# Nanobody variants against a Carboxylicivirga DUF4286 family protein

Target sequence: MYIFNTTFMIDNSITDDWKQWMNRNYIPTMKDLVKELRVELYEVMAVVQEGNTNYSCQMQCTKPEDIDTVNKYNAILVDNIKGKFGDKCLTFSSILNELKLG

Starting nanobody sequence: EVQLLESGGGLVQPGGSLRLSCAASGFTESGFSMSWVRQAPGKGPEWVSGIRASGGTTYYADSVKGRFTISRDNSKNTLYLQMNSLRAEDTAVYYCARGIILDDGVVLLLDYRGQGTLVTVSS

The predicted pose of the binder on its target:
């Protein structure tokens, strides 16, 4: 089981616009592209930078080909939102493989 | 591999109708937004119409609104363009294209297109 995680570092001034984009574009597009994609969105409670809030969007995949699809289209979609908001929306992503301990 | 095959073009008189088809293979067509793009001789490409994967919302260029209807049949992995009230200026090669359309109709990406099908509108 794999998780494609994208952390969005969002300036508080654009949070409502970013949430709308997530709900109307990002999440539905990814779910259309990958059948049965599980998406969970979390607020990161630790304050890293004043005036910003970090969010973790976790997309759970069972197939490596689904990770490749998510990775490709994530780059395209996040480039769109970064183009709109500049430095107010920063992202980084990582691919996680489940560890089974005991 | 991704393949798109357009068909249904031909010669038609002004005021006539044609229905274009685009058969998709190598991907699940319903997971992508799809577009029709046309290119008249000696001109650049013109986006004509699109349909979103999510919700199936449809979008049209002003030049074709009210005359053209985009649709898809997910069971056949096929995109359609119904063209009514055709005019001479609709003469072009029509391509279907795969991509991503945002909820406001902005075409974010078109990454594959077919070879096209010729529509000629002439007396």
């Amino acid at each position: 089981m794999y998780i494609f995680n994208t952390t969005f570092m969002i300036d508080n001034s654009i949070t409502d616009d970013w949430k709308q984009w997530m709900n109307r574009n990002y999440i539905p597009t990814m779910k259309d592209l990958v059948k049965e994609l599980r998406v969970e969105l979390y607020e990161v409670m630790a304050v890293v930078q004043e005036g910003n809030t970090n969010y973790s969007c976790q997309m759970q995949c069972t197939k490596p080909e689904d990770i490749d699809t998510v990775n490709k289209y994530n780059a395209i979609l996040v480039d769109n939102i970064k183009g709109k908001f500049g430095d107010k929306c920063l992202t980084f992503s990582s691919i996680l493989n489940e560890l089974k301990l005991g | 591999e991704v393949q798109l095959l357009e068909s249904g073009g031909g010669l038609v008189q002004p005021g006539g109708s044609l229905r274009l088809s685009c058969a998709a293979s190598g991907f699940t067509e319903s997971g992508f937004s799809m577009s029709w793009v046309r290119q008249a001789p000696g001109k650049g490409p013109e986006w004509v119409s699109g349909i979103r994967a999510s919700g199936g919302t449809t979008y049209y260029a002003d030049s074709v609104k009210g005359r053209f209807t985009i649709s898809r049949d997910n069971s056949k992995n096929t995109l359609y363009l119904q063209m009514n009230s055709l005019r001479a200026e609709d003469t072009a090669v029509y391509y279907c294209a795969r991509g991503i359309i945002l909820d406001d109709g902005v075409v974010l990406l078109l990454d594959y297109r077919g070879q096209g099908t010729l529509v000629t509108v002439s007396s």

The site on this DUF4286 family protein was mostly helical, with one stretch running from target Trp21 to the loop residue Lys35 and another from target Lys72 to Asn80. The binder's CDR2 faced the first stretch, while CDR1 and CDR3 reached both. Residues are numbered sequentially along each chain, without an antibody numbering scheme.

All structures and binding effects here were computed, and none were measured. Each candidate was made from, and compared with, the best design up to that point, called the working design.

## CDR3 and CDR2 at target Asn25 and Asp32

The first candidate, p.Leu102Asp, replaced a CDR3 leucine that rested against target Asn25. Predicted binding went down sharply. No reliable pose emerged, so the aspartate's contacts were unknown. A charge may have been costly where leucine had shielded the surface from water.

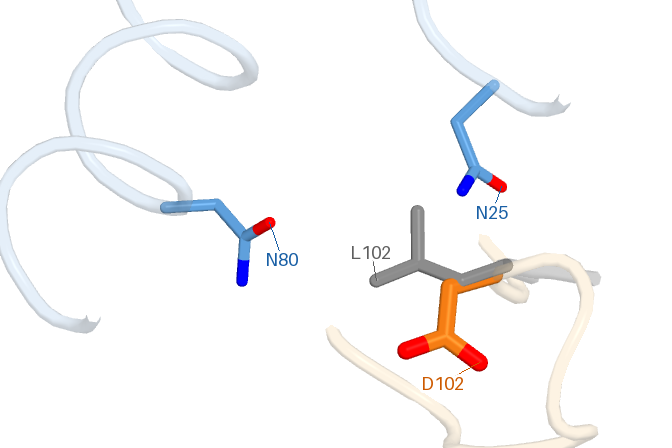
Binder p.Leu102Asp overlaid on the working design's pose near target Asn25 and Asn80, with the old side chain gray, the new one orange and target residues blue. Dashes in these pictures mark polar contacts in a single prediction; the text follows the consensus of the predictions, so the two can differ.

In CDR2, p.Ala53Arg changed an alanine that lay against target Asp32. With this mutation, the binder was expected to bind less avidly, and its position on the target became uncertain. Although arginine can pair with aspartate, there may have been too little room for it here.

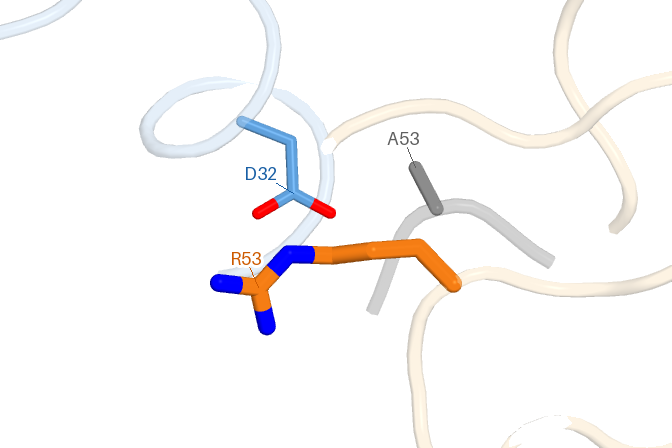
Binder p.Ala53Arg beside target Asp32.

Next, p.Leu102Arg put a positive charge in place of the leucine touching target Asn25. Modelled affinity showed a large decline from the working design, with no dependable pose. Since both charges fared badly, the loss of leucine's shape or nonpolar surface seemed more important than the sign of the charge.

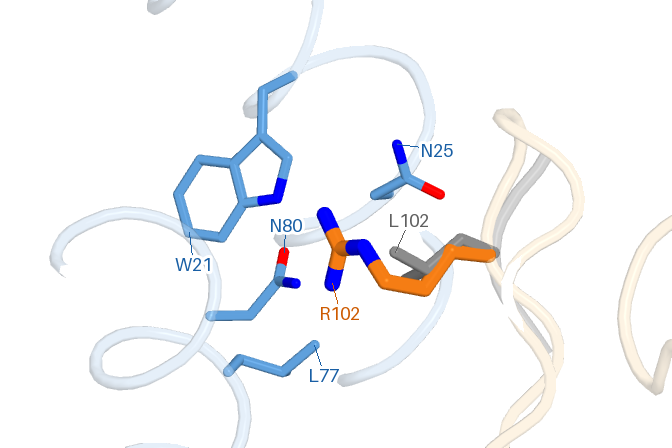
Binder p.Leu102Arg overlaid on the working design's pose, with target Trp21, Asn25, Leu77 and Asn80.

The mutation p.Ala53His exchanged the methyl group against target Asp32 for an imidazole ring. Computed binding went down, and the new contacts could not be assigned. Together with the arginine result, this suggested a position suited to a small side chain.

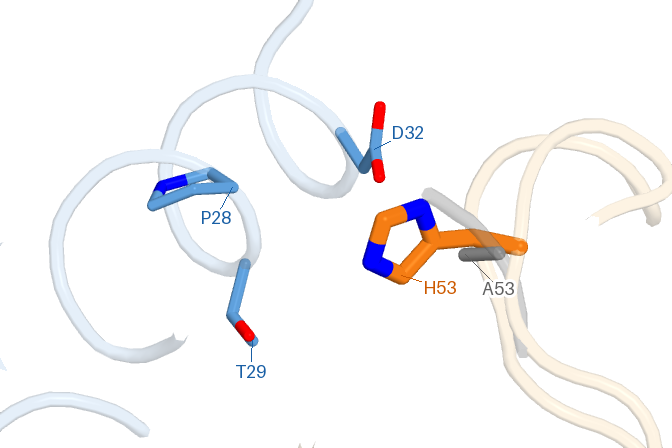
Binder p.Ala53His with target Pro28, Thr29 and Asp32.

In p.Leu102Phe, the leucine next to target Asn25 became aromatic. The binder was predicted to hold the target far less avidly and could not be placed with confidence. Hydrophobicity alone was apparently insufficient, perhaps because a flat ring could not fit where a branched chain had.

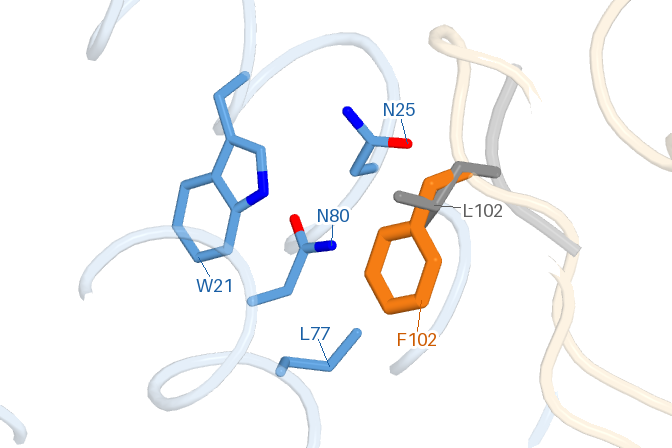
Binder p.Leu102Phe among target Trp21, Asn25, Leu77 and Asn80.

The candidate p.Gly31Arg/p.Ser54Asn/p.Leu102Gln altered all three CDRs. Binder Gly31 had grazed target Asp32 and Leu33, Ser54 had hydrogen-bonded to target Asp32 through its backbone and side chain, and Leu102 had met target Asn25. Predicted affinity declined from the working design. Without a trustworthy pose or these mutations tested singly, the loss could not be apportioned.

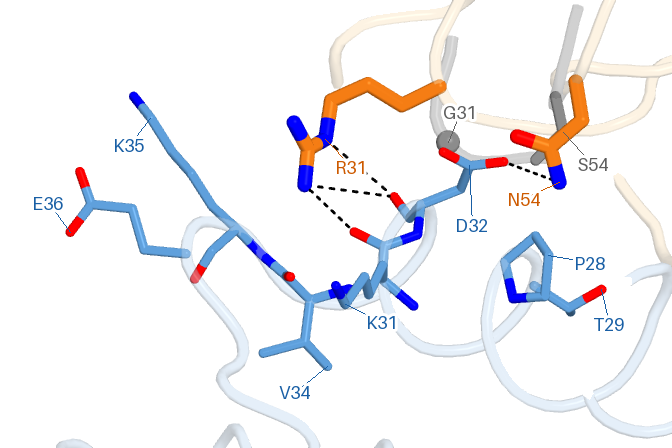
Binder p.Gly31Arg/p.Ser54Asn with nearby target residues, including Pro28, Asp32 and Lys35.

## CDR3 along the target helix from Lys72 to Asn80

The mutation p.Asp111Tyr removed an aspartate that hydrogen-bonded to target Tyr73. Binding went down in the prediction, which offered no settled arrangement of the complex. The ring's bulk, or the loss of negative charge near target Lys72, may have been responsible.

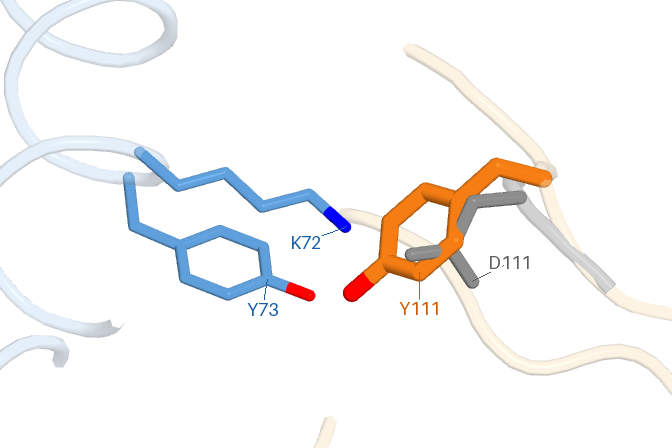
Binder p.Asp111Tyr overlaid on the working design's pose, with target Lys72 and Tyr73.

In p.Leu108Gln, an amide replaced a leucine nestled against target Ile76, Leu77 and Asn80. With this change, the binder was expected to bind much less avidly. Its pose was unresolved, but a polar group was probably a poor partner for this largely nonpolar patch.

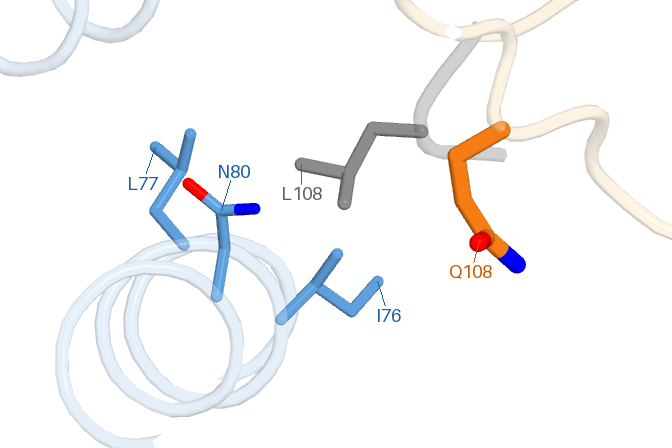
Binder p.Leu108Gln overlaid on the working design's pose, with target Ile76, Leu77 and Asn80.

The candidate p.Leu108Val shortened the same leucine on target Ile76, Leu77 and Asn80. Computed affinity improved, and this became the working design. Valine retained contact with target Ile76 and Asn80 but no longer reached Leu77. Staying nonpolar likely preserved the packing, though the contacts did not explain the gain.

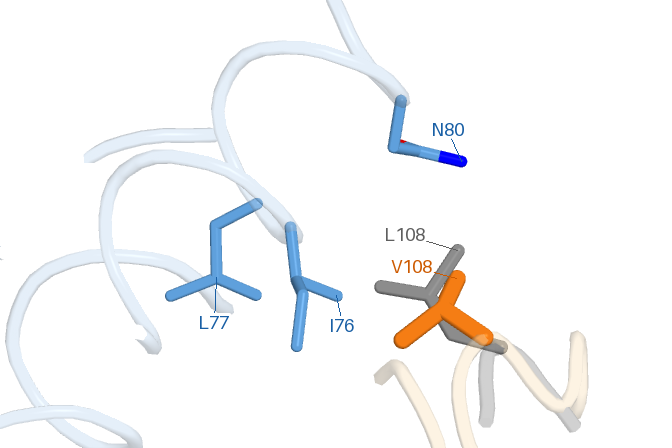
Binder p.Leu108Val facing target Ile76, Leu77 and Asn80.

On that background, p.Val106Thr changed a valine that only brushed target Asn80. Predicted binding went up, and the mutation was carried forward with Val108. Threonine touched target Asn80 just as lightly, while binder Ser54 gained a hydrogen bond to the backbone of target Pro28. A hydroxyl may have suited this peripheral position, or the binder may have settled a little differently.

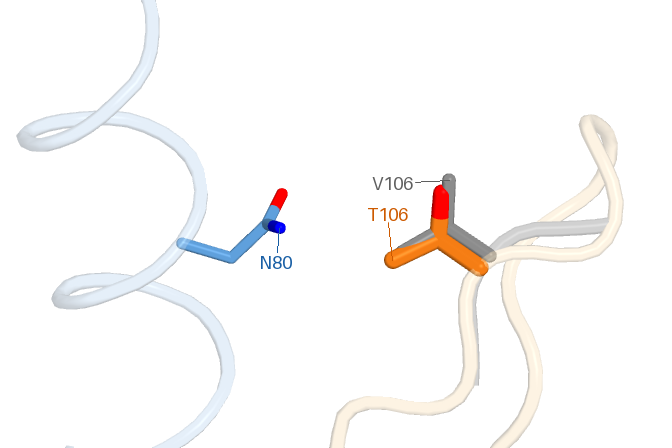
Binder p.Val106Thr near target Asn80.

## CDR1 at target Asp32 and CDR3 at target Ile76

The mutation p.Gly31Ser added a side chain to the glycine that skimmed target Asp32 and Leu33. The binder was predicted to bind about as before, so the working design stayed unchanged. Serine formed a hydrogen bond to the backbone of target Asp32, which perhaps only repaid the cost of displacing water.

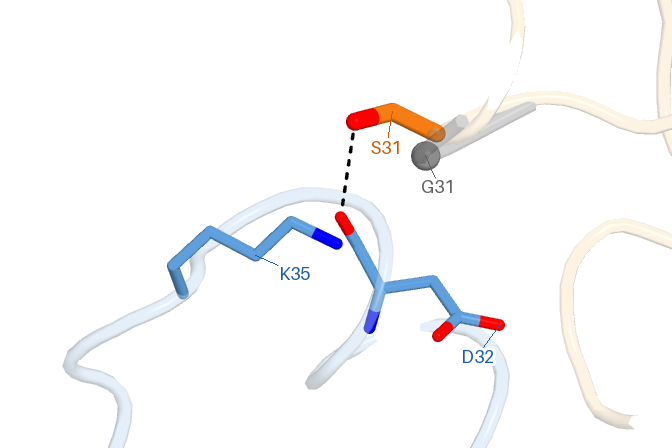
Binder p.Gly31Ser with target Asp32 and Lys35.

The candidate p.Gly31Ser/p.Val108Leu/p.Leu109Gly combined that serine with CDR3 changes. Binder Gly31 had lightly touched target Asp32 and Leu33, Val108 had lain against target Ile76 and Asn80, and Leu109 against target Tyr73 and Ile76. Modelled affinity improved over the working design, and all three mutations were kept.

Binder Ser31 again bonded to the backbone of target Asp32, the restored Leu108 met target Ile76 and Asn80, and Gly109 scarcely reached target Ile76. Serine alone had been neutral and leucine had earlier trailed valine, so glycine may have helped the loop settle. The mutations could also have depended on one another, and this candidate isolated none.

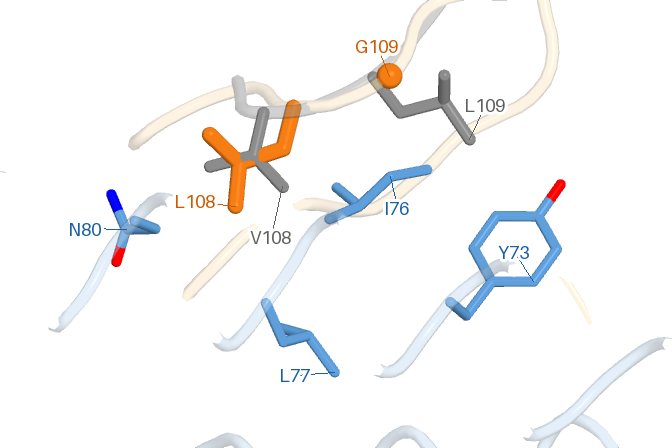
Binder p.Val108Leu/p.Leu109Gly with target Tyr73, Ile76, Leu77 and Asn80.

## Contacts around target Arg24, Asn25 and Ile76

In p.Ser54Ile/p.Asp103Met/p.Leu108Ser, polar and nonpolar character were switched across the interface. The backbone of binder Ser54 had bonded to target Asp32, and Leu108 had covered target Ile76 and Asn80. Binder Asp103 had sat against target Arg24 and Asn25, with a salt bridge to the former and hydrogen bonds to the latter. Predicted binding fell steeply, leaving no credible pose. Losing the salt bridge and the nonpolar packing could both have contributed, but their effects were not separable.

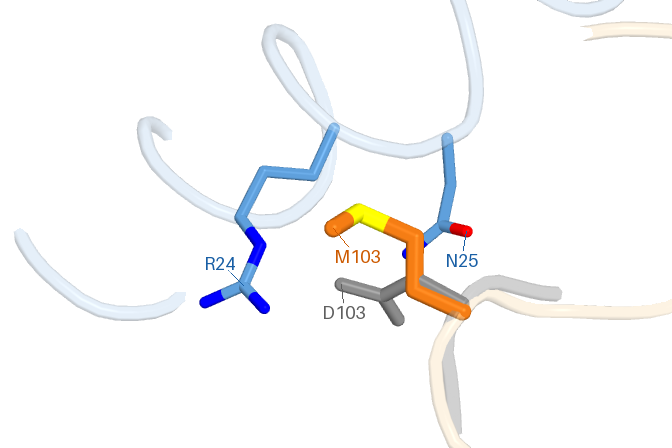
Binder p.Asp103Met overlaid on the working design's pose, with target Arg24 and Asn25.

The mutation p.Gly109Ile placed a branched side chain where glycine had hardly touched target Ile76. With it, the binder was expected to bind less avidly. Yet isoleucine packed against target Ile76, binder Arg98 gained a hydrogen bond to target Tyr73, and binder Ile100 and Leu108 reached target Leu33 and Leu77, respectively. These added contacts did not explain the decline. The loop may have preferred glycine's backbone freedom to a bulky residue.

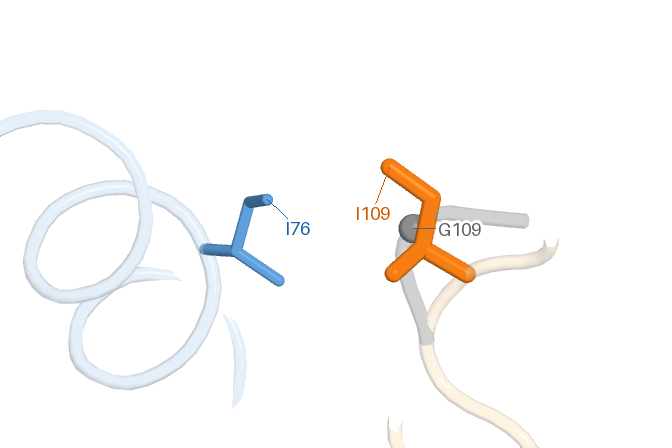
Binder p.Gly109Ile beside target Ile76.

The candidate p.Leu102His substituted a polar ring for the leucine on target Asn25. Computed affinity dropped far below that of the working design, and the binding geometry was uncertain. As with phenylalanine, a ring seemed unable to stand in for leucine's aliphatic shape.

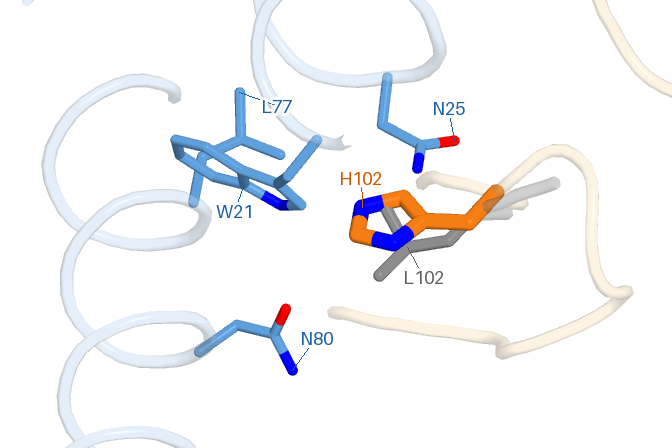
Binder p.Leu102His with target Trp21, Asn25, Leu77 and Asn80.

In CDR2, p.Arg52Gln shortened an arginine that hydrogen-bonded to target Asn25 and the backbone of target Arg24. Predicted binding went down. Glutamine made no persistent target contact, probably for lack of reach. Elsewhere, binder Asp111 gained a salt bridge to target Lys72, while binder Arg113 brought a like charge near that same lysine.

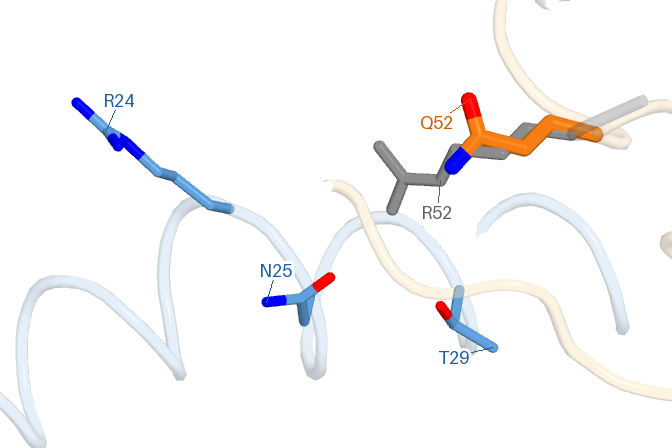
Binder p.Arg52Gln with target Arg24, Asn25 and Thr29.

The candidate p.Ser31Asn/p.Leu102His/p.Asp111Glu changed the serine bonded to the backbone of target Asp32, the leucine on target Asn25 and an aspartate by then in glancing contact with target Lys72. The binder was predicted to bind far less avidly, with no well-defined pose. Histidine alone had caused a large loss and could have accounted for this one, leaving the other mutations' effects unknown.

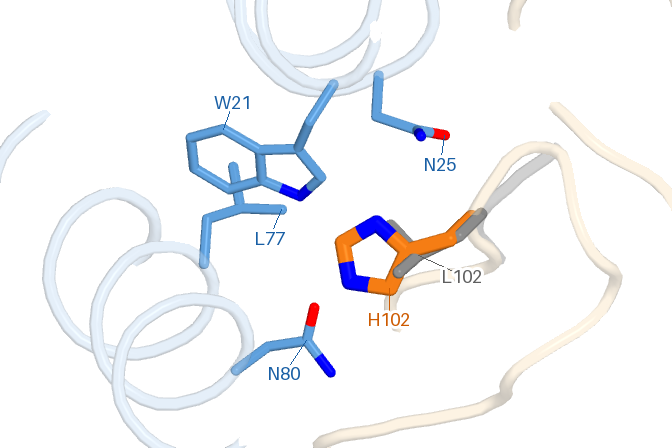
Binder p.Leu102His overlaid on the working design's pose, with target Trp21, Asn25, Leu77 and Asn80.

## The whole interface

The best design overall differed from the start by p.Gly31Ser/p.Val106Thr/p.Leu109Gly, position 108 having returned to leucine. Its predicted binding was far better than that of the start, and its interface was modelled with moderate confidence.

Final nanobody sequence: EVQLLESGGGLVQPGGSLRLSCAASGFTESSFSMSWVRQAPGKGPEWVSGIRASGGTTYYADSVKGRFTISRDNSKNTLYLQMNSLRAEDTAVYYCARGIILDDGTVLGLDYRGQGTLVTVSS

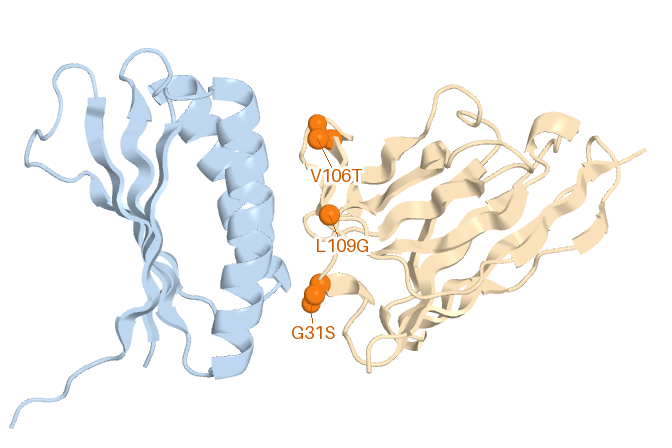
The final complex, with the target pale blue, the binder pale orange and side chains that differ from the start as orange spheres.

Around target Arg24 and Asn25, the predictions favored a long hydrogen-bond donor at binder Arg52 and a branched aliphatic side chain at Leu102. The acidic binder Asp103 supplied a salt bridge there, although it was never changed alone. Near target Asp32, they favored small binder residues, most clearly Ala53, with Ser31 and Ser54 providing hydrogen bonds.

Along target Tyr73 to Asn80, the predictions favored leucine or valine at binder position 108, threonine over valine at 106, and glycine over isoleucine at 109. Binder Phe32 and Ile100 bridged the two target stretches with nonpolar packing, but neither was varied.

The changes to avoid, by these predictions, were charges or rings at binder position 102, bulk at 53, a polar side chain at 108, glutamine at 52 and tyrosine at 111. Extra contacts alone were an unreliable guide to better predicted binding.